# Swaps in a minibinder against a flavodoxin-like protein

The target is a flavodoxin-like domain-containing protein from a Patescibacteria bacterium.

Target sequence: MNIKIIYETQNGTTQYVAEVIQKQLRESGHEAILHSVKYDGMQPSLEGIDLVLFGGPTYDDGKLEKTLREFIDVYSPDLSRHKVAVFGLGNKTYPQFCVAADILEAWVKSKGGRLVVESLRVDGFPDHLEKISEYVQSLIKIS

Starting binder: NDEEDDDIKDFSDEEMLALNFLQFQRLMNGDDWKKLSTKKIAKKVKKRFGKDVTEKQVKRALRYFKRRQ

Here is the predicted structure of the unmutated complex.
Amino acid sequence: MNIKIIYETQNGTTQYVAEVIQKQLRESGHEAILHSVKYDGMQPSLEGIDLVLFGGPTYDDGKLEKTLREFIDVYSPDLSRHKVAVFGLGNKTYPQFCVAADILEAWVKSKGGRLVVESLRVDGFPDHLEKISEYVQSLIKIS
Amino acid sequence: NDEEDDDIKDFSDEEMLALNFLQFQRLMNGDDWKKLSTKKIAKKVKKRFGKDVTEKQVKRALRYFKRRQ
């Protein structure tokens, strides 16, 4: 599969999660590229992409990261022709756990996308990779 | 470990960047992070993320990271 991982990060944690996902997908023989909304632009091309991932962090106030929020306001792809998956970072200690994943899921559906696997919801700091590895295995199985 | 969770909750963005650099370094290069000085880590964090971090911030991230190895 040709896979694009579109993400934004506040403090590097979402970027680390995206890099783990990319590394594990590549180890399984897939082409996987990262796209930082901040550095690579707000209008990513999906030409030649089989699976697109969207990921982002939840702020402490339960809001989506500012740059990623701007991105979903201005980026208006037709996702009906792509396999889509979501990942988000949150903390179950807060009343609005992992709002980033909820917002991204709703936005994907509003663009005609169908989520092909259960979204990854990372609780706190990802000290252990088992949850990320399970998510990657679910992505591999769709091919 | 509640003590470690509270410590990371108090981390600044700069301390988190240093910690996430160490996580990435371990992911890609195994134990090579053990050979890096705090000064070299700060330089590599700036190269990777475009943000300055202090050696004090790197030392705090290293203490957390070492405990969780």

None of these binders was made or assayed, and all structures and binding effects are computed.

## 1. L17N and F49L

How does the starting binder fare with L17N in helix 1 and F49L in helix 3?

Prediction: The candidate ranks far lower. Originally, L17 rests against target N11 and F49 against target G12, both in a loop. The candidate cannot be placed reliably on the target, so its contacts are unknown and neither swap can be singled out. The starting binder remains the running best.

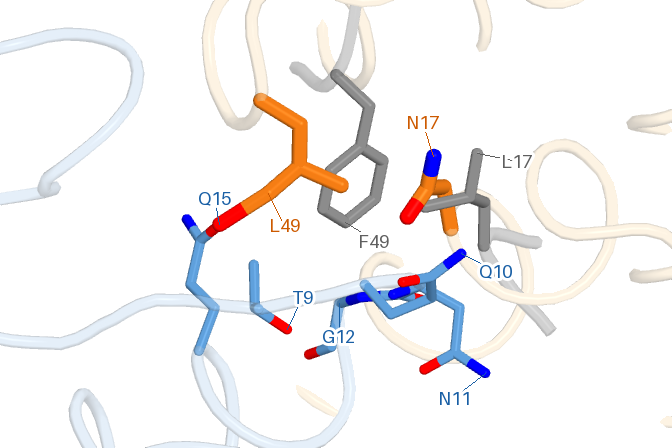
F49L and L17N near target N11, G12 and Q15, with old side chains in gray, new ones in orange and target residues in blue. In every panel, a dashed line is a polar contact in that particular model; the text counts only contacts that most of the models share.

## 2. N29G and F49Y

What follows from N29G in helix 1 together with F49Y?

Prediction: Predicted affinity rises, and this becomes the running best. Binder position 29 has no lasting target contact before or after. Where F49 lay against target G12, Y49 meets target Q15 and makes a backbone hydrogen bond with target Y39. A more polar ring may suit this spot, though the swaps are not tried separately.

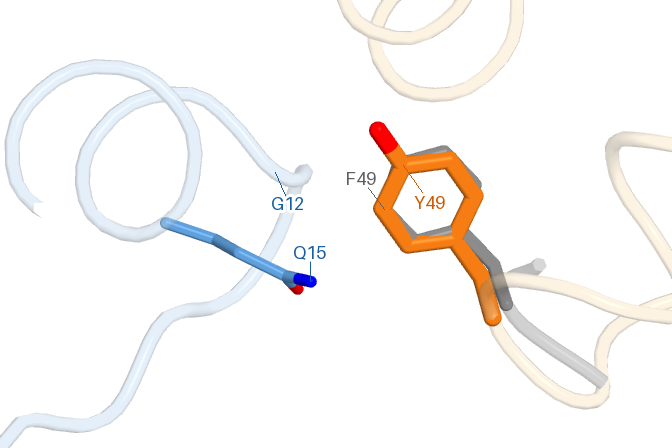
F49Y beside target G12 and Q15.

## 3. L27F and R68L

What do L27F in helix 1 and R68L in helix 4 do?

Prediction: They are predicted to impair binding severely. F27 keeps the leucine's contacts with target Y16, V20 and K23 and adds target L129, while binder F24 reaches target Y16. L68 lies against target F125, giving up the arginine's salt bridge to target D127. The lost charge pair or the bulkier ring may outweigh the added contacts.

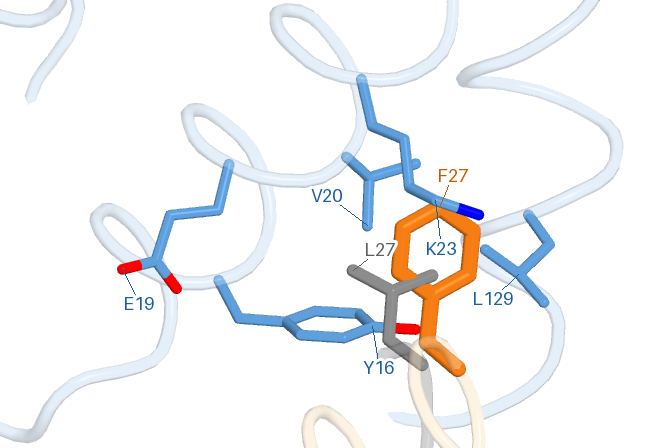
L27F among target Y16, V20, K23 and L129.

## 4. L19I and L27D

How does helix 1 take L19I and L27D?

Prediction: Predicted affinity falls sharply. I19 still touches target F125, although binder I8 no longer does. D27 replaces the leucine's packing against target Y16, V20 and K23 with a hydrogen bond to Y16 and a backbone one with K23. Binder M28 gains contact with target E19 and V20. A plausible cost is burying a carboxylate where a nonpolar side chain sat.

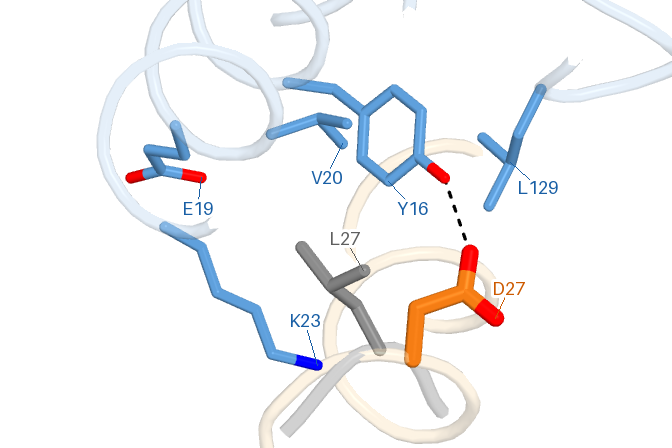
L27D with target Y16, E19, V20 and K23.

## 5. M28D

What is the effect of M28D alone, in helix 1?

Prediction: It is expected to reduce affinity. M28 leans on target K23, whereas D28 finds no stable partner. An acid near a lysine need not form a salt bridge, and the methionine probably serves better by covering the lysine's hydrocarbon stem.

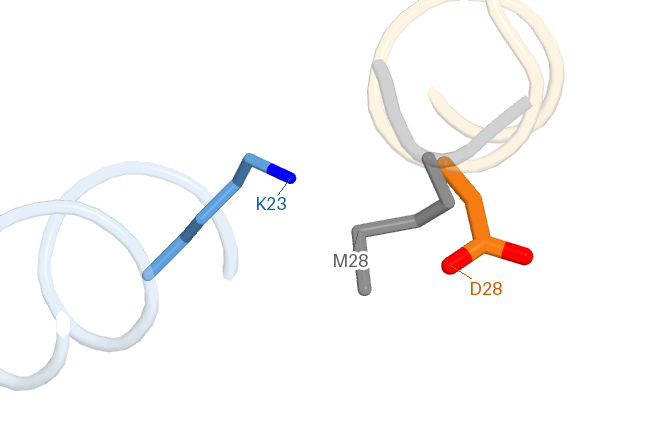
M28D next to target K23.

## 6. R68N

Where does R68N, in helix 4, leave the design?

Prediction: It ranks lower than the running best. R68 lies against target D127 and forms a salt bridge with it, while the shorter, neutral asparagine only grazes target P126. Losing that pairing likely explains the drop in this version of the binder.

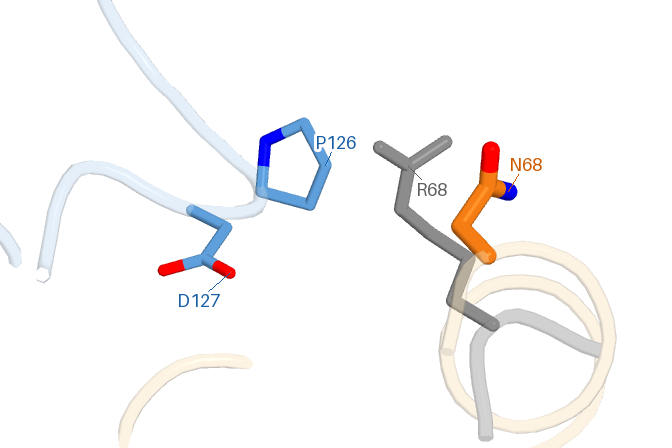
R68N near target P126 and D127.

## 7. L17M

How does the binder respond to L17M in helix 1?

Prediction: The swap is predicted to improve binding and joins the running best. M17 sits against target N11 as the leucine did, though their backbone-to-backbone hydrogen bond disappears. Binder Y49 gains contact with target G12. The flexible, unbranched methionine may let the binder settle more comfortably against this target loop.

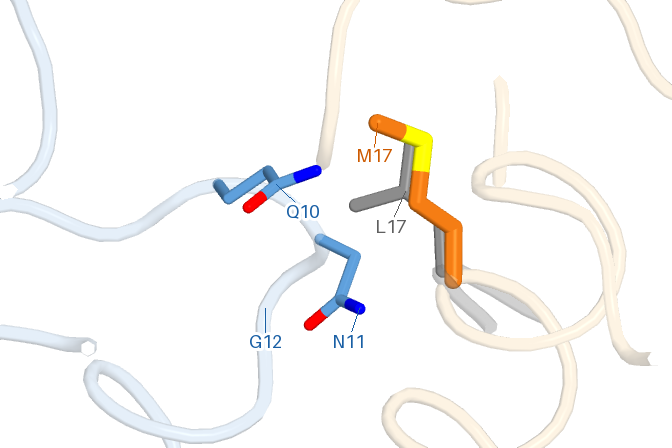
L17M beside target Q10, N11 and G12.

## 8. N20R

What happens with N20R, also in helix 1?

Prediction: It is predicted to diminish binding greatly. N20 fits against target G12 and T13, hydrogen bonding to T13 and to the backbone of target N11. R20 loses the N11 bond but reaches target Y16 and bonds to the backbone of target G124. Binder Q23 gains a hydrogen bond to target D127, yet binder M16, L19 and Q23 all come off target F125. The long arginine seems to disrupt the packing around that ring.

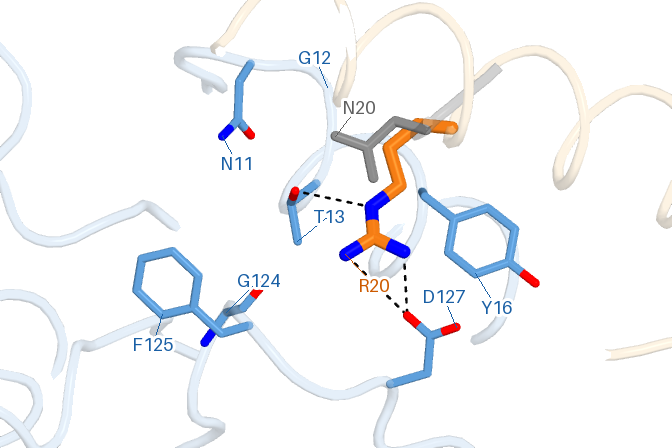
N20R among target N11, T13, Y16, G124 and F125.

## 9. K9S and Q23A

What comes of pairing K9S, in a binder loop, with Q23A in helix 1?

Prediction: The pair is expected to enhance affinity, and both swaps enter the running best. K9 only brushed target K92, and S9 has no persistent contact. A23 keeps the glutamine's contacts with target Y16 and F125 but drops its hydrogen bond to the backbone of target P126. Binder Y64 now rests against target D127. A small residue at 23 may allow a closer fit, though K9S could contribute.

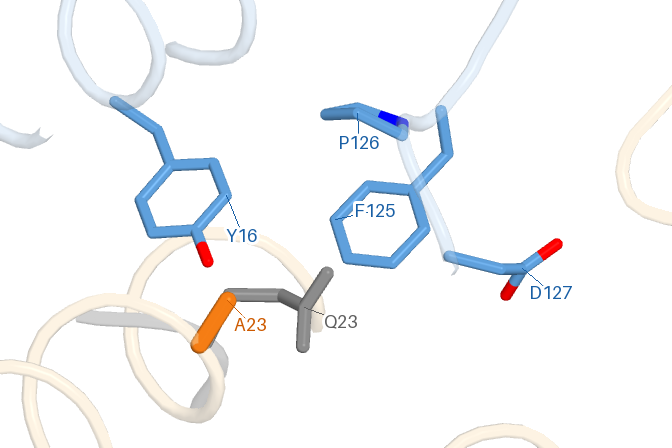
Q23A with target Y16, F125 and P126.

## 10. F24Y and R68N

How does F24Y in helix 1 combine with R68N?

Prediction: This candidate ranks much lower. Y24 touches target E19 just as F24 did. N68 leaves target D127 and merely skims target P126. Binder Y64 also loses its packing and hydrogen bond with D127, and binder M16 parts from target F125. These wider losses may account for the fall.

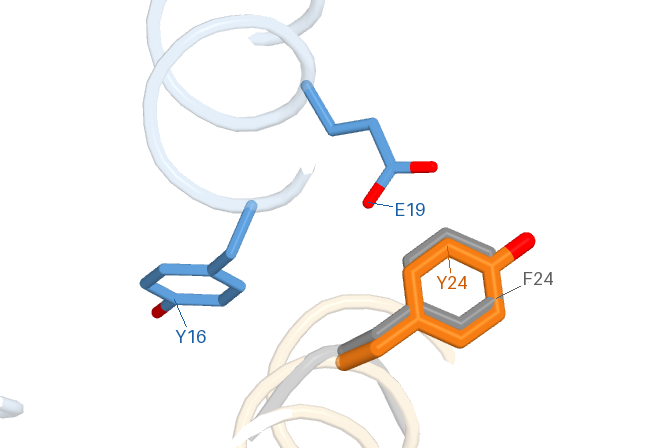
F24Y beside target Y16 and E19.

## 11. Q25L and R68N

What if R68N comes with Q25L in helix 1 instead?

Prediction: Predicted affinity is about unchanged, and the running best stays. Neither Q25 nor L25 holds on to the target. N68 makes only glancing contact with target D127, and binder Y64 leaves target F125. In the running best, R68 now touches D127 without the salt bridge it had before candidate 6, which may make it cheaper to replace. Compensation by Q25L is also possible.

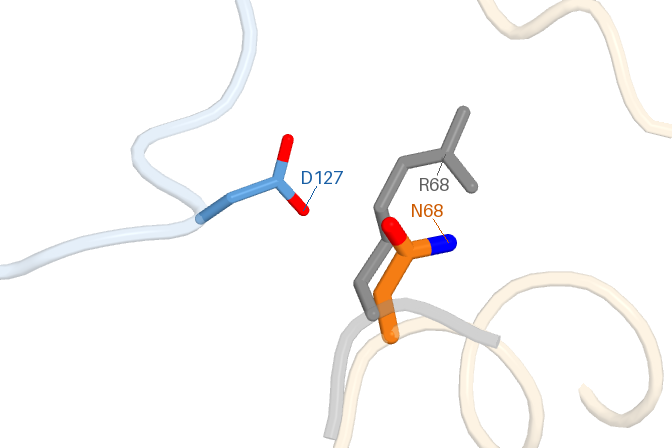
R68N near target D127.

## 12. S9E and F24V

How do the loop swap S9E and the helix 1 swap F24V fare?

Prediction: Predicted affinity falls steeply. E9 just reaches target K92 and T93, where serine had no regular contact. V24 meets target Y16 instead of target E19. Valine is shorter than phenylalanine and less suited to a helix, either of which could matter, but S9E cannot be cleared.

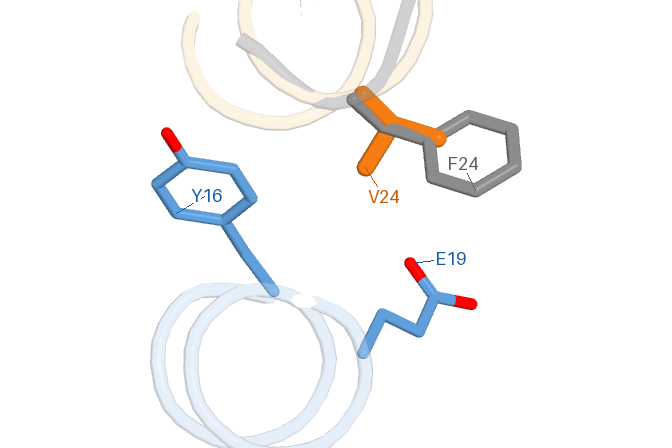
F24V with target Y16 and E19.

## 13. E55A

What does E55A in helix 4 change?

Prediction: The candidate ranks about level with the running best and is not kept. Neither side chain engages the target steadily, which fits the outcome. Binder M28 loses contact with target K23 at no evident cost.

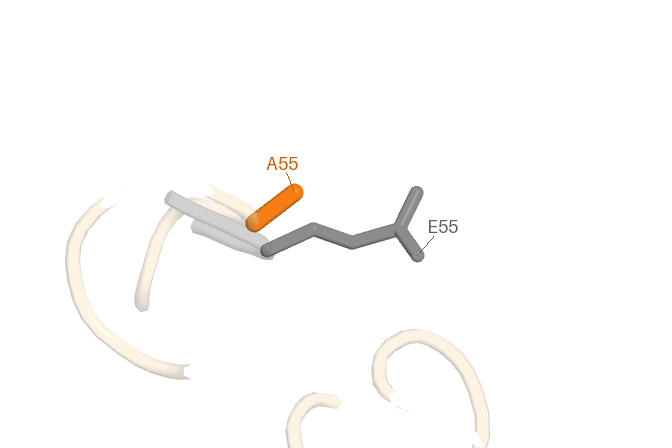
E55A, with no target residue near enough to draw.

## 14. F24Y and R26K

What results from F24Y with R26K, both in helix 1?

Prediction: Binding is predicted to stay much the same, and neither swap is adopted. Y24 preserves the contact with target E19, while K26 gives up the arginine's faint touch on target Y16. The added hydroxyl appears tolerable in this pairing.

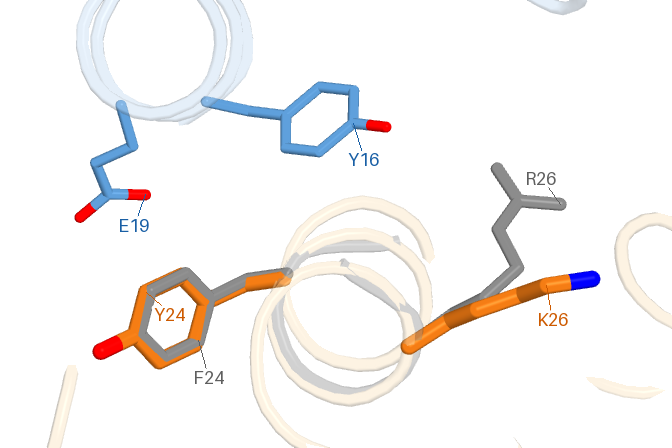
F24Y and R26K near target Y16 and E19.

## 15. F24Y and R60K

And when F24Y is paired with R60K in helix 4?

Prediction: The pair is predicted to impair binding. Y24 again lies against target E19, and binder position 60 has no sustained target contact as either residue. The contacts do not explain why this differs from candidate 14.

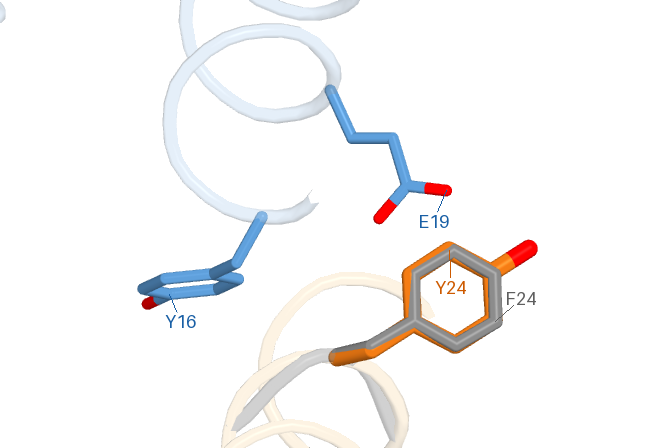
F24Y alongside target Y16 and E19.

## 16. F11H and A23E

Where do F11H, in a binder loop, and A23E in helix 1 place the design?

Prediction: It ranks far lower. Position 11 makes no steady contact either way. E23 still meets target Y16 and F125, but binder L27 loses target E19, and binder Y64 loses both its packing and hydrogen bond with target D127. A larger, charged residue probably sits poorly against these aromatic rings, although F11H may share the blame.

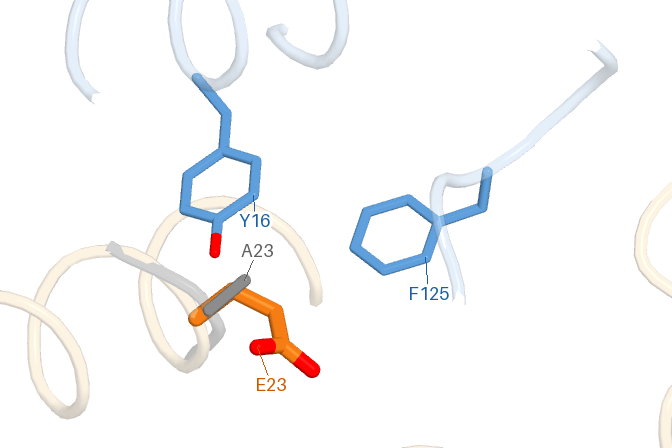
A23E beside target Y16 and F125.

## 17. A23L

What does A23L do on its own?

Prediction: It is expected to reduce affinity substantially. L23 keeps target Y16 but trades target F125 for P126. Binder M16 also loses F125, and binder Y64 separates from target D127. Since leucine is nonpolar, size is the likely problem, consistent with the glutamine and glutamate designs also ranking below their alanine counterparts.

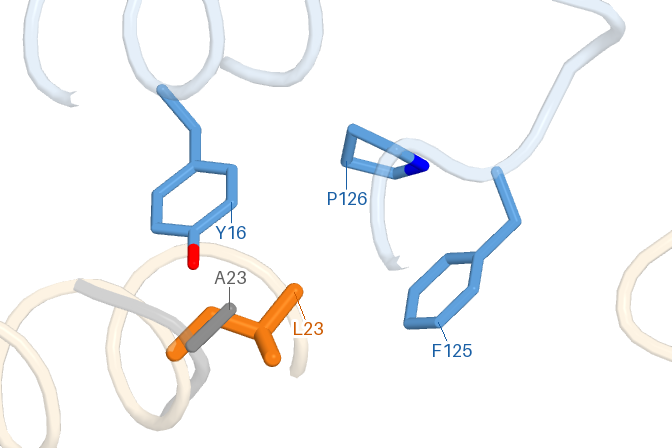
A23L with target Y16, F125 and P126.

## The best design and what the target wants

The best design is candidate 9, which carries K9S, L17M, Q23A, N29G and F49Y. It ranks far higher than the start, and its interface is predicted with confidence.

Final sequence: NDEEDDDISDFSDEEMMALNFLAFQRLMGGDDWKKLSTKKIAKKVKKRYGKDVTEKQVKRALRYFKRRQ

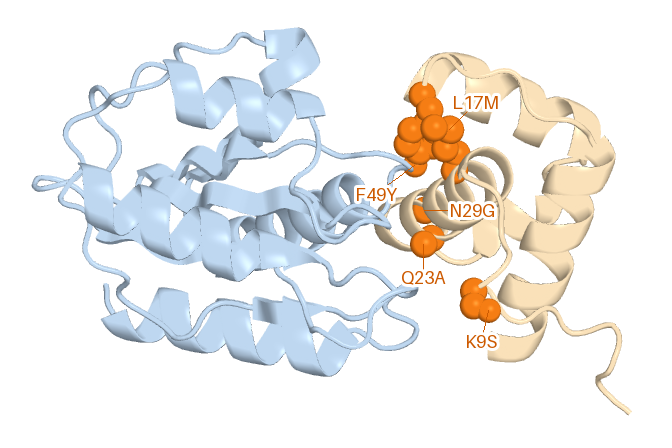
The whole final complex, with the target in pale blue, the binder in pale orange and side chains that differ from the start as orange spheres.

The predictions favor an interface carried mainly by binder helix 1. Nonpolar M16 and L19, with loop residue I8, gather around target F125, and a small alanine at 23 meets both that ring and target Y16. Along the target loop and the adjoining T13, the binder offers D13 to hydrogen bond with target Q10, methionine at 17 against target N11, and a compact, hydrogen-bonding asparagine at 20.

Against the target helix from Y16 to K23, the favored binder residues are an aromatic at 24, leucine at 27 and methionine at 28, with R48 forming a salt bridge to target E19. Binder Y49 covers target G12, while binder Y64 and R68 hold target D127.

The predictions argue against bulk at binder positions 20 and 23 and acids at 27 and 28, and replacing R68 usually comes with a lower rank. New contacts are no guarantee of a gain, especially when they come at the expense of target F125 or D127.